The starting design was an 82-residue minibinder that lay against its target, a tautomerase, with one strand and one helix.

Target sequence: MPMVTIQVTREGSSPDRPAVTAEEKAALIQGVSQLLLDVLNKPLDATFVVIEEVPMENWGVGGLPVAEYRRRLAAKSG

Starting design: DEYEEIERFVFENRKGTFRLEISGPSGDVSIEIYDVSDDKADEIARRLFRLLRKVLKVRFDFDGVEFVPFEDEERAAREAAQ

A model of the two together, with the target as the first chain:
Amino acid sequence: MPMVTIQVTREGSSPDRPAVTAEEKAALIQGVSQLLLDVLNKPLDATFVVIEEVPMENWGVGGLPVAEYRRRLAAKSG
Amino acid sequence: DEYEEIERFVFENRKGTFRLEISGPSGDVSIEIYDVSDDKADEIARRLFRLLRKVLKVRFDFDGVEFVPFEDEERAAREAAQ
Repeated sequence: MPMVTIQVTREGSSPDRPAVTAEEKAALIQGVSQLLLDVLNKPLDATFVVIEEVPMENWGVGGLPVAEYRRRLAAKSG
Repeated sequence: DEYEEIERFVFENRKGTFRLEISGPSGDVSIEIYDVSDDKADEIARRLFRLLRKVLKVRFDFDGVEFVPFEDEERAAREAAQ
């Protein structure tokens, strides 16, 4: 039985949308379950999906919290 | 100067597990799919990318993200190590 875990950073392009919406989560759950059916013939009833929102301070890249990591990348580009 | 603004799409396929990660200046997403085994890893990853882009484009900037299949990336790493 397929198990899908999805982590997303709790952020957004706007201060009033800091987290993924319930509609977006529902779309992700349906969409990933449907693609496993379409590509791998896995029944929808056999697919589990878990979505986790992760605060940016809990998400690390290159030994840094992701906000710091991105800030360093942007400074190098600029 | 190897630090640039990066939009990247990384996945790997190990027997029974697909892992996909998208990272960029607007956000990060990680997906793992367990208990699947299939030689269609590239198609799954491509469909996952389209799904994420379609659903989350208002939050993340997916423009310029390049898709690199795991098989090609692993092969390139082996050649670089030779």

Nothing was measured in a laboratory; every structure and every effect described here was computed.

The binder's third strand ran antiparallel to the target's first, with binder D28, S30, E32 and Y34 forming backbone hydrogen bonds to target T9, Q7, T5 and M3, respectively. Between them, binder V29, I31 and I33 rested on target V8, I6 and V4. The binder's first helix covered a largely nonpolar stretch of target helix from E24 to L40. Salt bridges joined binder D28 to target R70 and binder R59 to target E24. Each candidate was made from the best design so far, called the template, and compared with it.

The first candidate carried Y34->T, and its predicted binding was stronger. Tyrosine had leaned on target M3. Threonine gave up that packing but kept the strand pairing and added a side-chain hydrogen bond to the M3 backbone, while binder D35 gained contact with target P2. A hydroxyl held close to the main chain probably helped fasten this end of the strand. This candidate became the template.

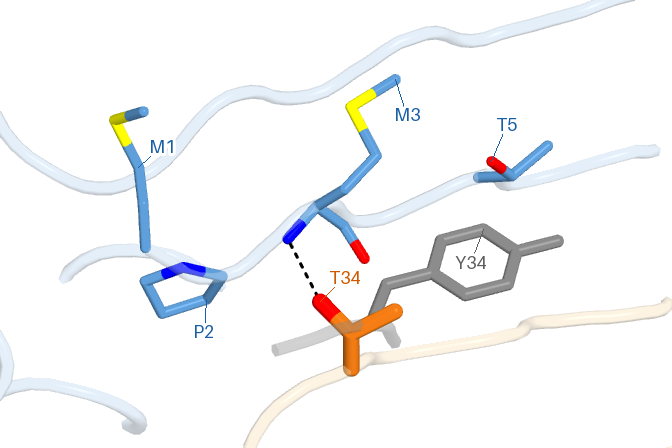
Y34->T beside target M1, P2, M3 and T5, with the old side chain in gray, the new one in orange and target residues in blue. The close-ups each come from a single predicted structure, whose polar contacts are dashed; the discussion ignores those that don't recur across predictions.

V58->I scored about level with the template and was not kept. The valine, in a binder loop, had only grazed target E24, and isoleucine found no lasting contact, so little seemed to be at stake.

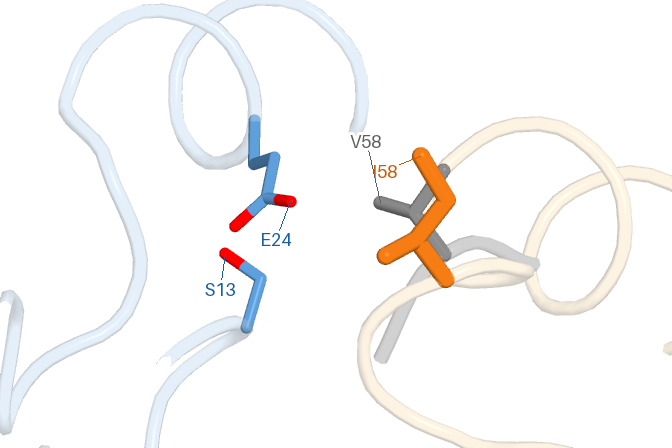
V58->I with target S13 and E24.

For Y3->H/E32->Y/T34->V/L51->Y, the predicted effect was strongly negative. Binder L51 had fitted against target L28, G31 and V32, where glycine leaves a shallow hollow in the helix surface. Tyrosine still touched G31 and reached target A27, hydrogen bonding to its backbone, but lost L28 and V32. Valine at binder position 34 resembled threonine in shape but lacked its hydrogen bond. Position 32 kept its pairing, and position 3 had no stable contact before or after. Either loss could have contributed, though neither was isolated.

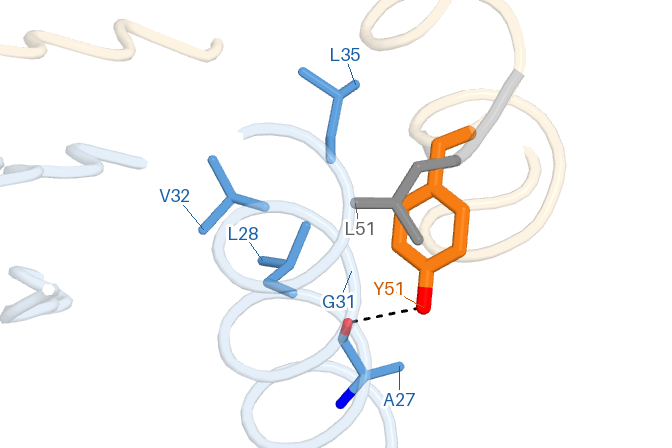
L51->Y against target A27, L28, G31, V32 and L35.

E4->D/S26->A/I33->F/E43->I scored far below the template. The contacts offered little explanation: binder F33 still met target V4 and L36, I43 still met target V39, and the two loop positions contributed little either way. Binder D35 lost target P2, while binder L56 gained target E24. The larger ring at position 33 may have crowded the space between strand and helix.

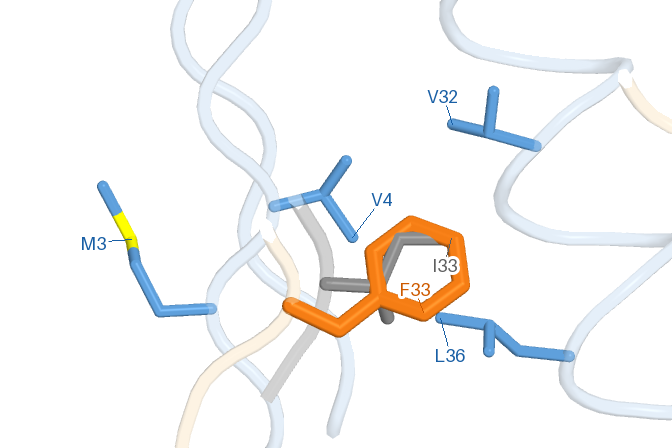
I33->F among target M3, V4, V32 and L36.

With E32->S, predicted binding was essentially unchanged, and the template stayed. Both residues paired with target T5 through the backbone, an interaction that apparently needed neither the length nor the charge of glutamate.

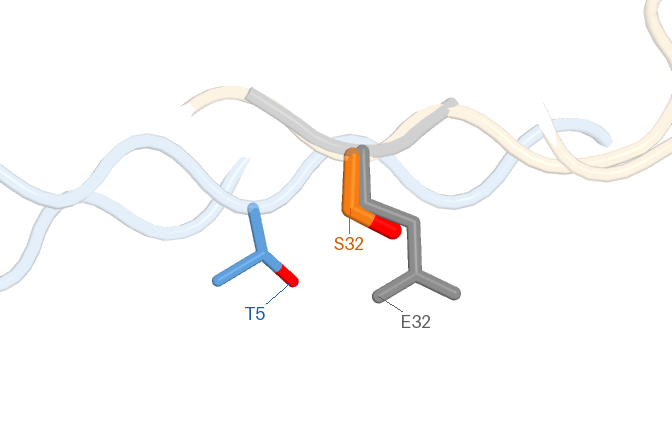
E32->S opposite target T5.

T34->M weakened predicted binding. Methionine preserved the backbone pairing with target M3 but had no hydroxyl for the additional hydrogen bond. Binder D35 also lost target P2, and binder I44 lost target L35 and V39. This single mutation supported the inference that threonine helped seat both the strand and the neighboring helix.

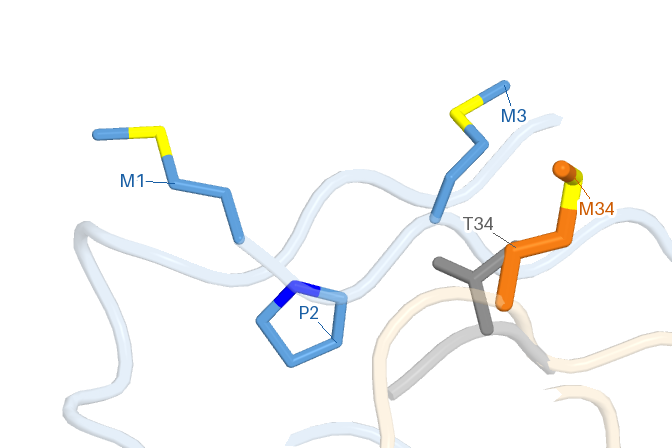
T34->M beside target M1, P2 and M3.

The candidate P25->K/K40->R/E43->L/L51->K had much weaker predicted binding. It could not be placed reliably on the target, so its contacts were unknown. In the template, binder P25 had brushed target R70, K40 and E43 had both lain against target V39, and L51 had covered the hollow at target G31. Putting a charged lysine into that nonpolar site was a plausible cause, although the other mutations could not be excluded.

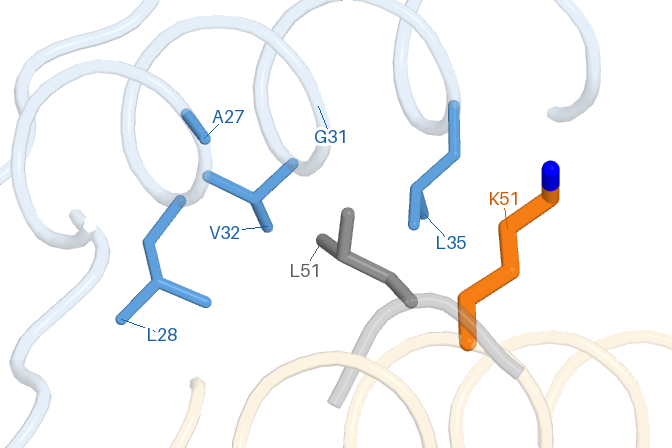
L51->K laid onto the template's pose, with target A27, L28, G31, V32 and L35.

The predicted effect of D35->Y/R47->I/L56->R/R59->F was negative. In the template, binder R59 had formed a salt bridge with target E24 and hydrogen bonds to the backbone of target P18 and A19. Phenylalanine could do neither and held no lasting contact, although the new R56 took up a salt bridge to E24. Binder Y35 rested on target M1 without aspartate's hydrogen bond or its contact with P2, and I47 kept target L35 but lost V39. The replacement salt bridge apparently did not make up for the combined losses.

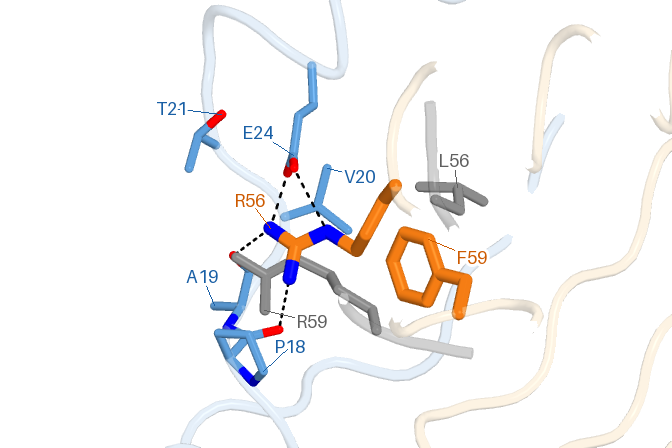
R59->F and L56->R near target P18, A19, V20, T21 and E24, with the old binder laid onto the new pose.

G24->F/E32->L/D35->W/I44->W scored far below the template, and no dependable arrangement of the complex emerged. Binder I44 had nestled among target L35, V39 and L40, and D35 had hydrogen bonded to the backbone of target M1. Binder E32 had paired with target T5, while G24 had only skimmed target R70. Three new aromatic side chains may have been more than the interface could accommodate.

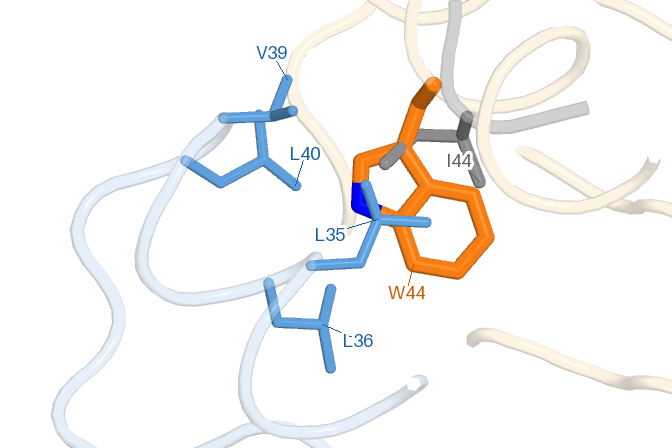
I44->W with target L35, L36, V39 and L40.

L48->A had a roughly neutral predicted effect and was not carried forward. Leucine had pressed against target L35, which alanine scarcely reached. Elsewhere, binder I31 gained contact with target V4, and binder R8 formed a hydrogen bond to target Y69. Either these gains compensated or the leucine had contributed little.

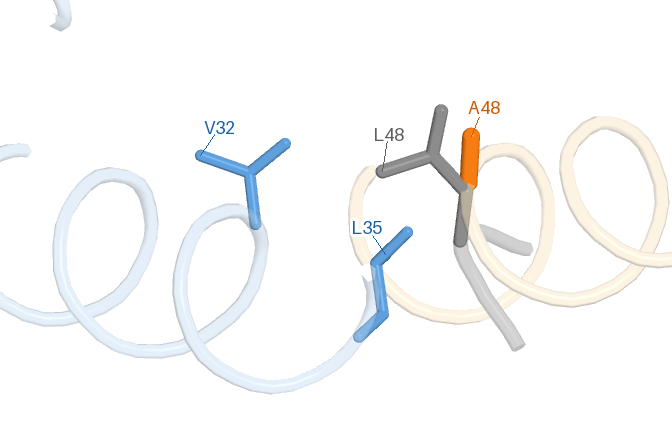
L48->A facing target V32 and L35.

Predicted binding after D42->I was about the same, leaving the template in place. Although this position lay in the binder's contacting helix, neither side chain engaged the target, which probably explained the indifference to charge.

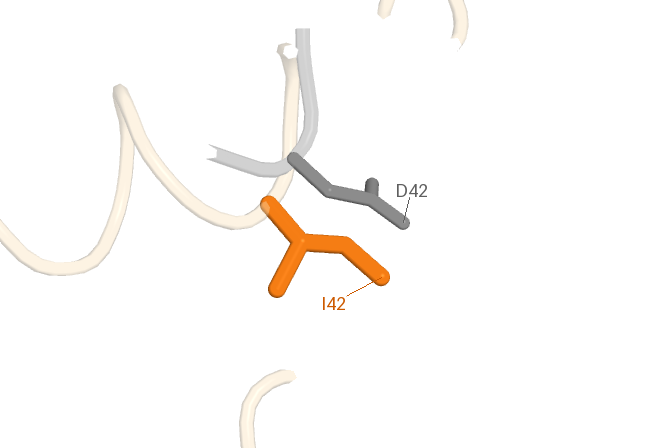
D42->I, with no target residue close enough to be drawn.

L56->D scored on a par with the template and was not adopted. Leucine had made only glancing contact with target V20, and aspartate made none that persisted. At this rim of the interface, a charged group could presumably remain in water.

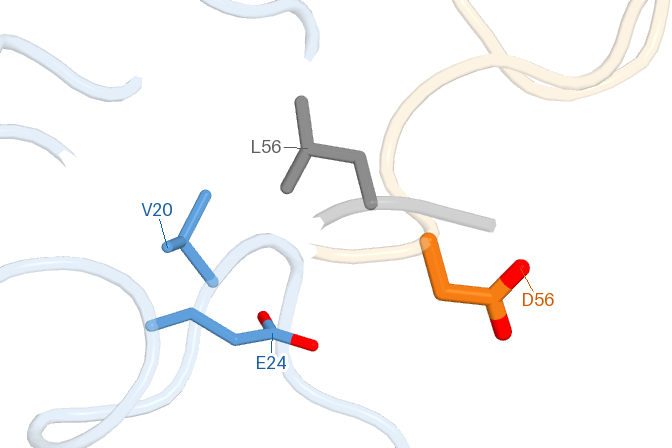
L56->D near target V20 and E24.

Y3->R/I31->L/E32->M/D35->S made predicted binding much weaker, and the binder's placement was too uncertain to assign contacts. Binder Y3 had been free of stable contact in the template, but I31 had rested on target I6, E32 had paired with target T5, and D35 had held target M1 and P2. Losing a strand-favoring, beta-branched isoleucine together with the aspartate might have loosened the paired strand, though the individual effects were unresolved.

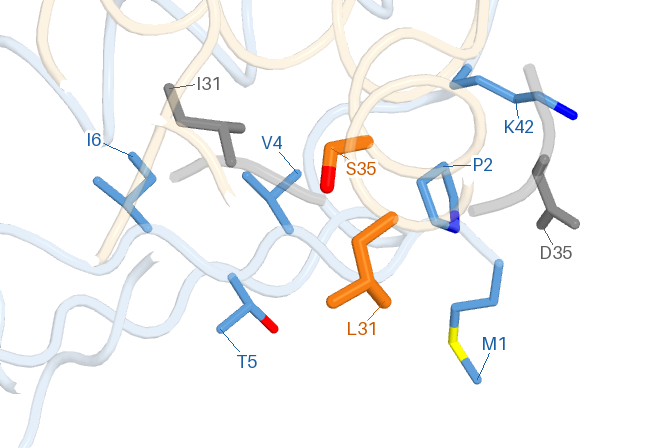
D35->S and I31->L laid onto the template's pose, with target M1, P2, V4, T5, I6 and K42.

For E5->D, the predicted effect was negligible, and the template was retained. The mutation shortened an acidic side chain near the binder's amino terminus, and neither version held on to the target.

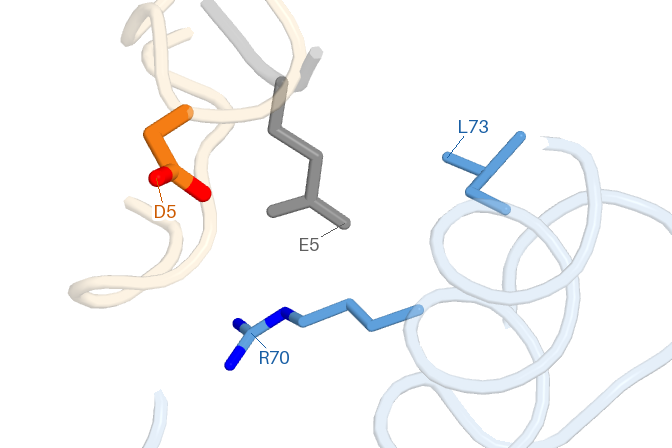
E5->D with target R70 and L73.

D28->Y/T34->M/K40->M/V55->H scored below the template. Binder Y28 kept the backbone bonds to target T9 and spread over T9, W59, V61, V66 and R70. It removed a negative charge from beside target E11, but also the salt bridge to R70. Binder M40 kept the lysine's contacts, whereas H55 retained target A27 and L28 but lost E24. M34 again lacked threonine's hydrogen bond. Because T34->M had been unfavorable alone, the result did not show whether the broader packing of Y28 was useful.

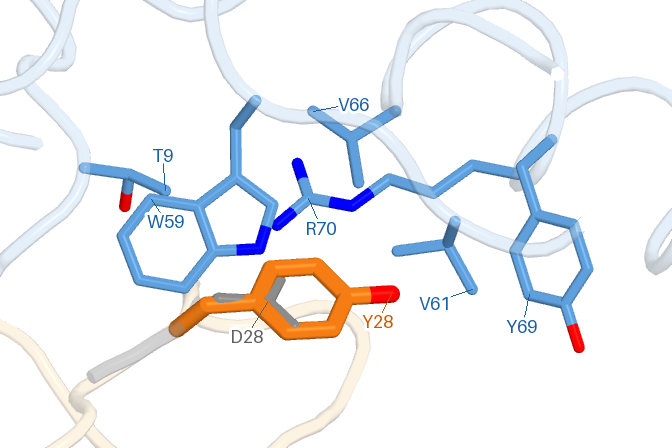
D28->Y among target T9, W59, V61, V66, Y69 and R70.

K40->L left predicted binding about where it was, and the template did not change. Leucine lay on target V39 and L40 just as lysine had, suggesting that this contact used the hydrocarbon stem of the lysine and had little need of its charge.

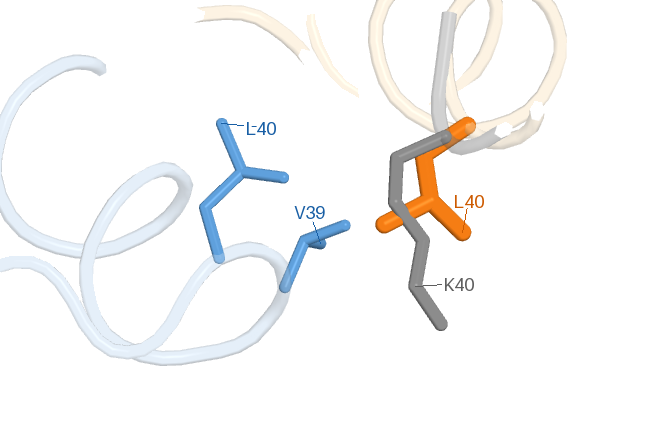
Binder K40->L against target V39 and L40.

With D1->G/E2->P/G27->R/E32->T, the predicted effect was positive. Binder G27, in the loop before the pairing strand, had only brushed target T9, E11 and R70, whereas arginine settled against target V8. Binder T32 kept the backbone pairing with target T5, and binder L56 gained contact with target E24. The binder's first two residues had no lasting target contact in either form. Added packing from arginine and threonine's preference for strands were both plausible contributors, but neither was tested alone. All four mutations were kept.

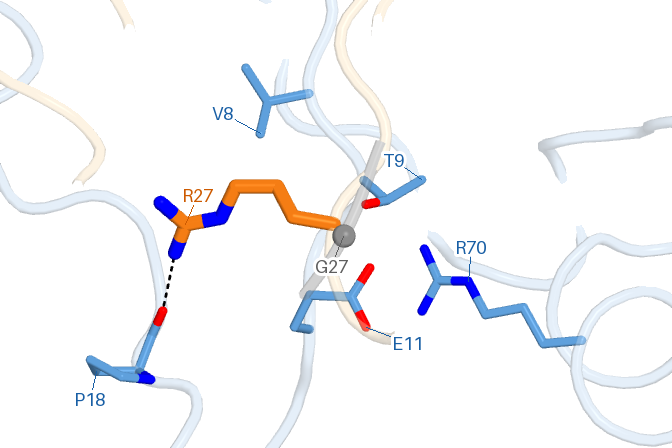
G27->R with target V8, T9, E11, P18 and R70.

That candidate was the best design overall. It differed from the start by D1->G/E2->P/G27->R/E32->T/Y34->T, scored far above it, and had a confidently predicted interface.

Final design: GPYEEIERFVFENRKGTFRLEISGPSRDVSITITDVSDDKADEIARRLFRLLRKVLKVRFDFDGVEFVPFEDEERAAREAAQ

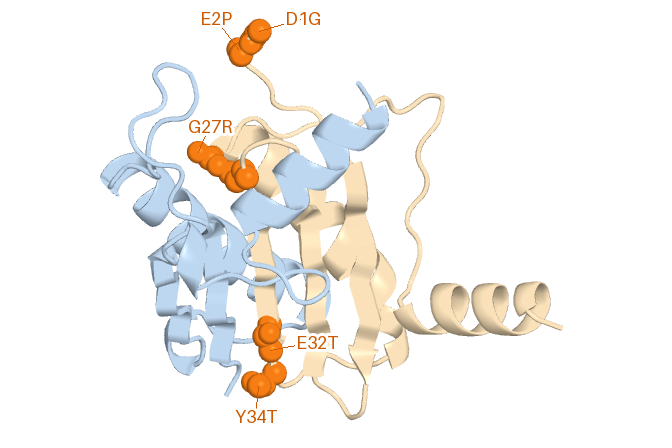
The final complex, with the target in pale blue, the binder in pale orange and the side chains that differ from the start as orange spheres.

Against this target, the predictions favored a binder strand paired with target M3, T5, Q7 and T9, carrying beta-branched nonpolar residues at binder positions 29, 31 and 33. The clearest side-chain preference was for threonine at binder position 34, whose hydroxyl reached the target backbone and which scored above both tyrosine and methionine. The favored design also kept binder D35 against target M1 and P2 and binder D28 against target W59 and R70. Binder R27 and T32 were favored only as members of a group.

On the binder helix, the predictions favored moderately sized aliphatic residues: I44 against target L35, V39 and L40, L51 over target G31, and V55 against target A27 and L28. Binder positions 5, 40, 42, 48, 56 and 58 each tolerated a substitution without gain. The changes to avoid, with the caution that they were seen only in combinations, were large aromatics at binder positions 33, 44 or 51, a charge at 51, and the replacement of I31, D35 or R59.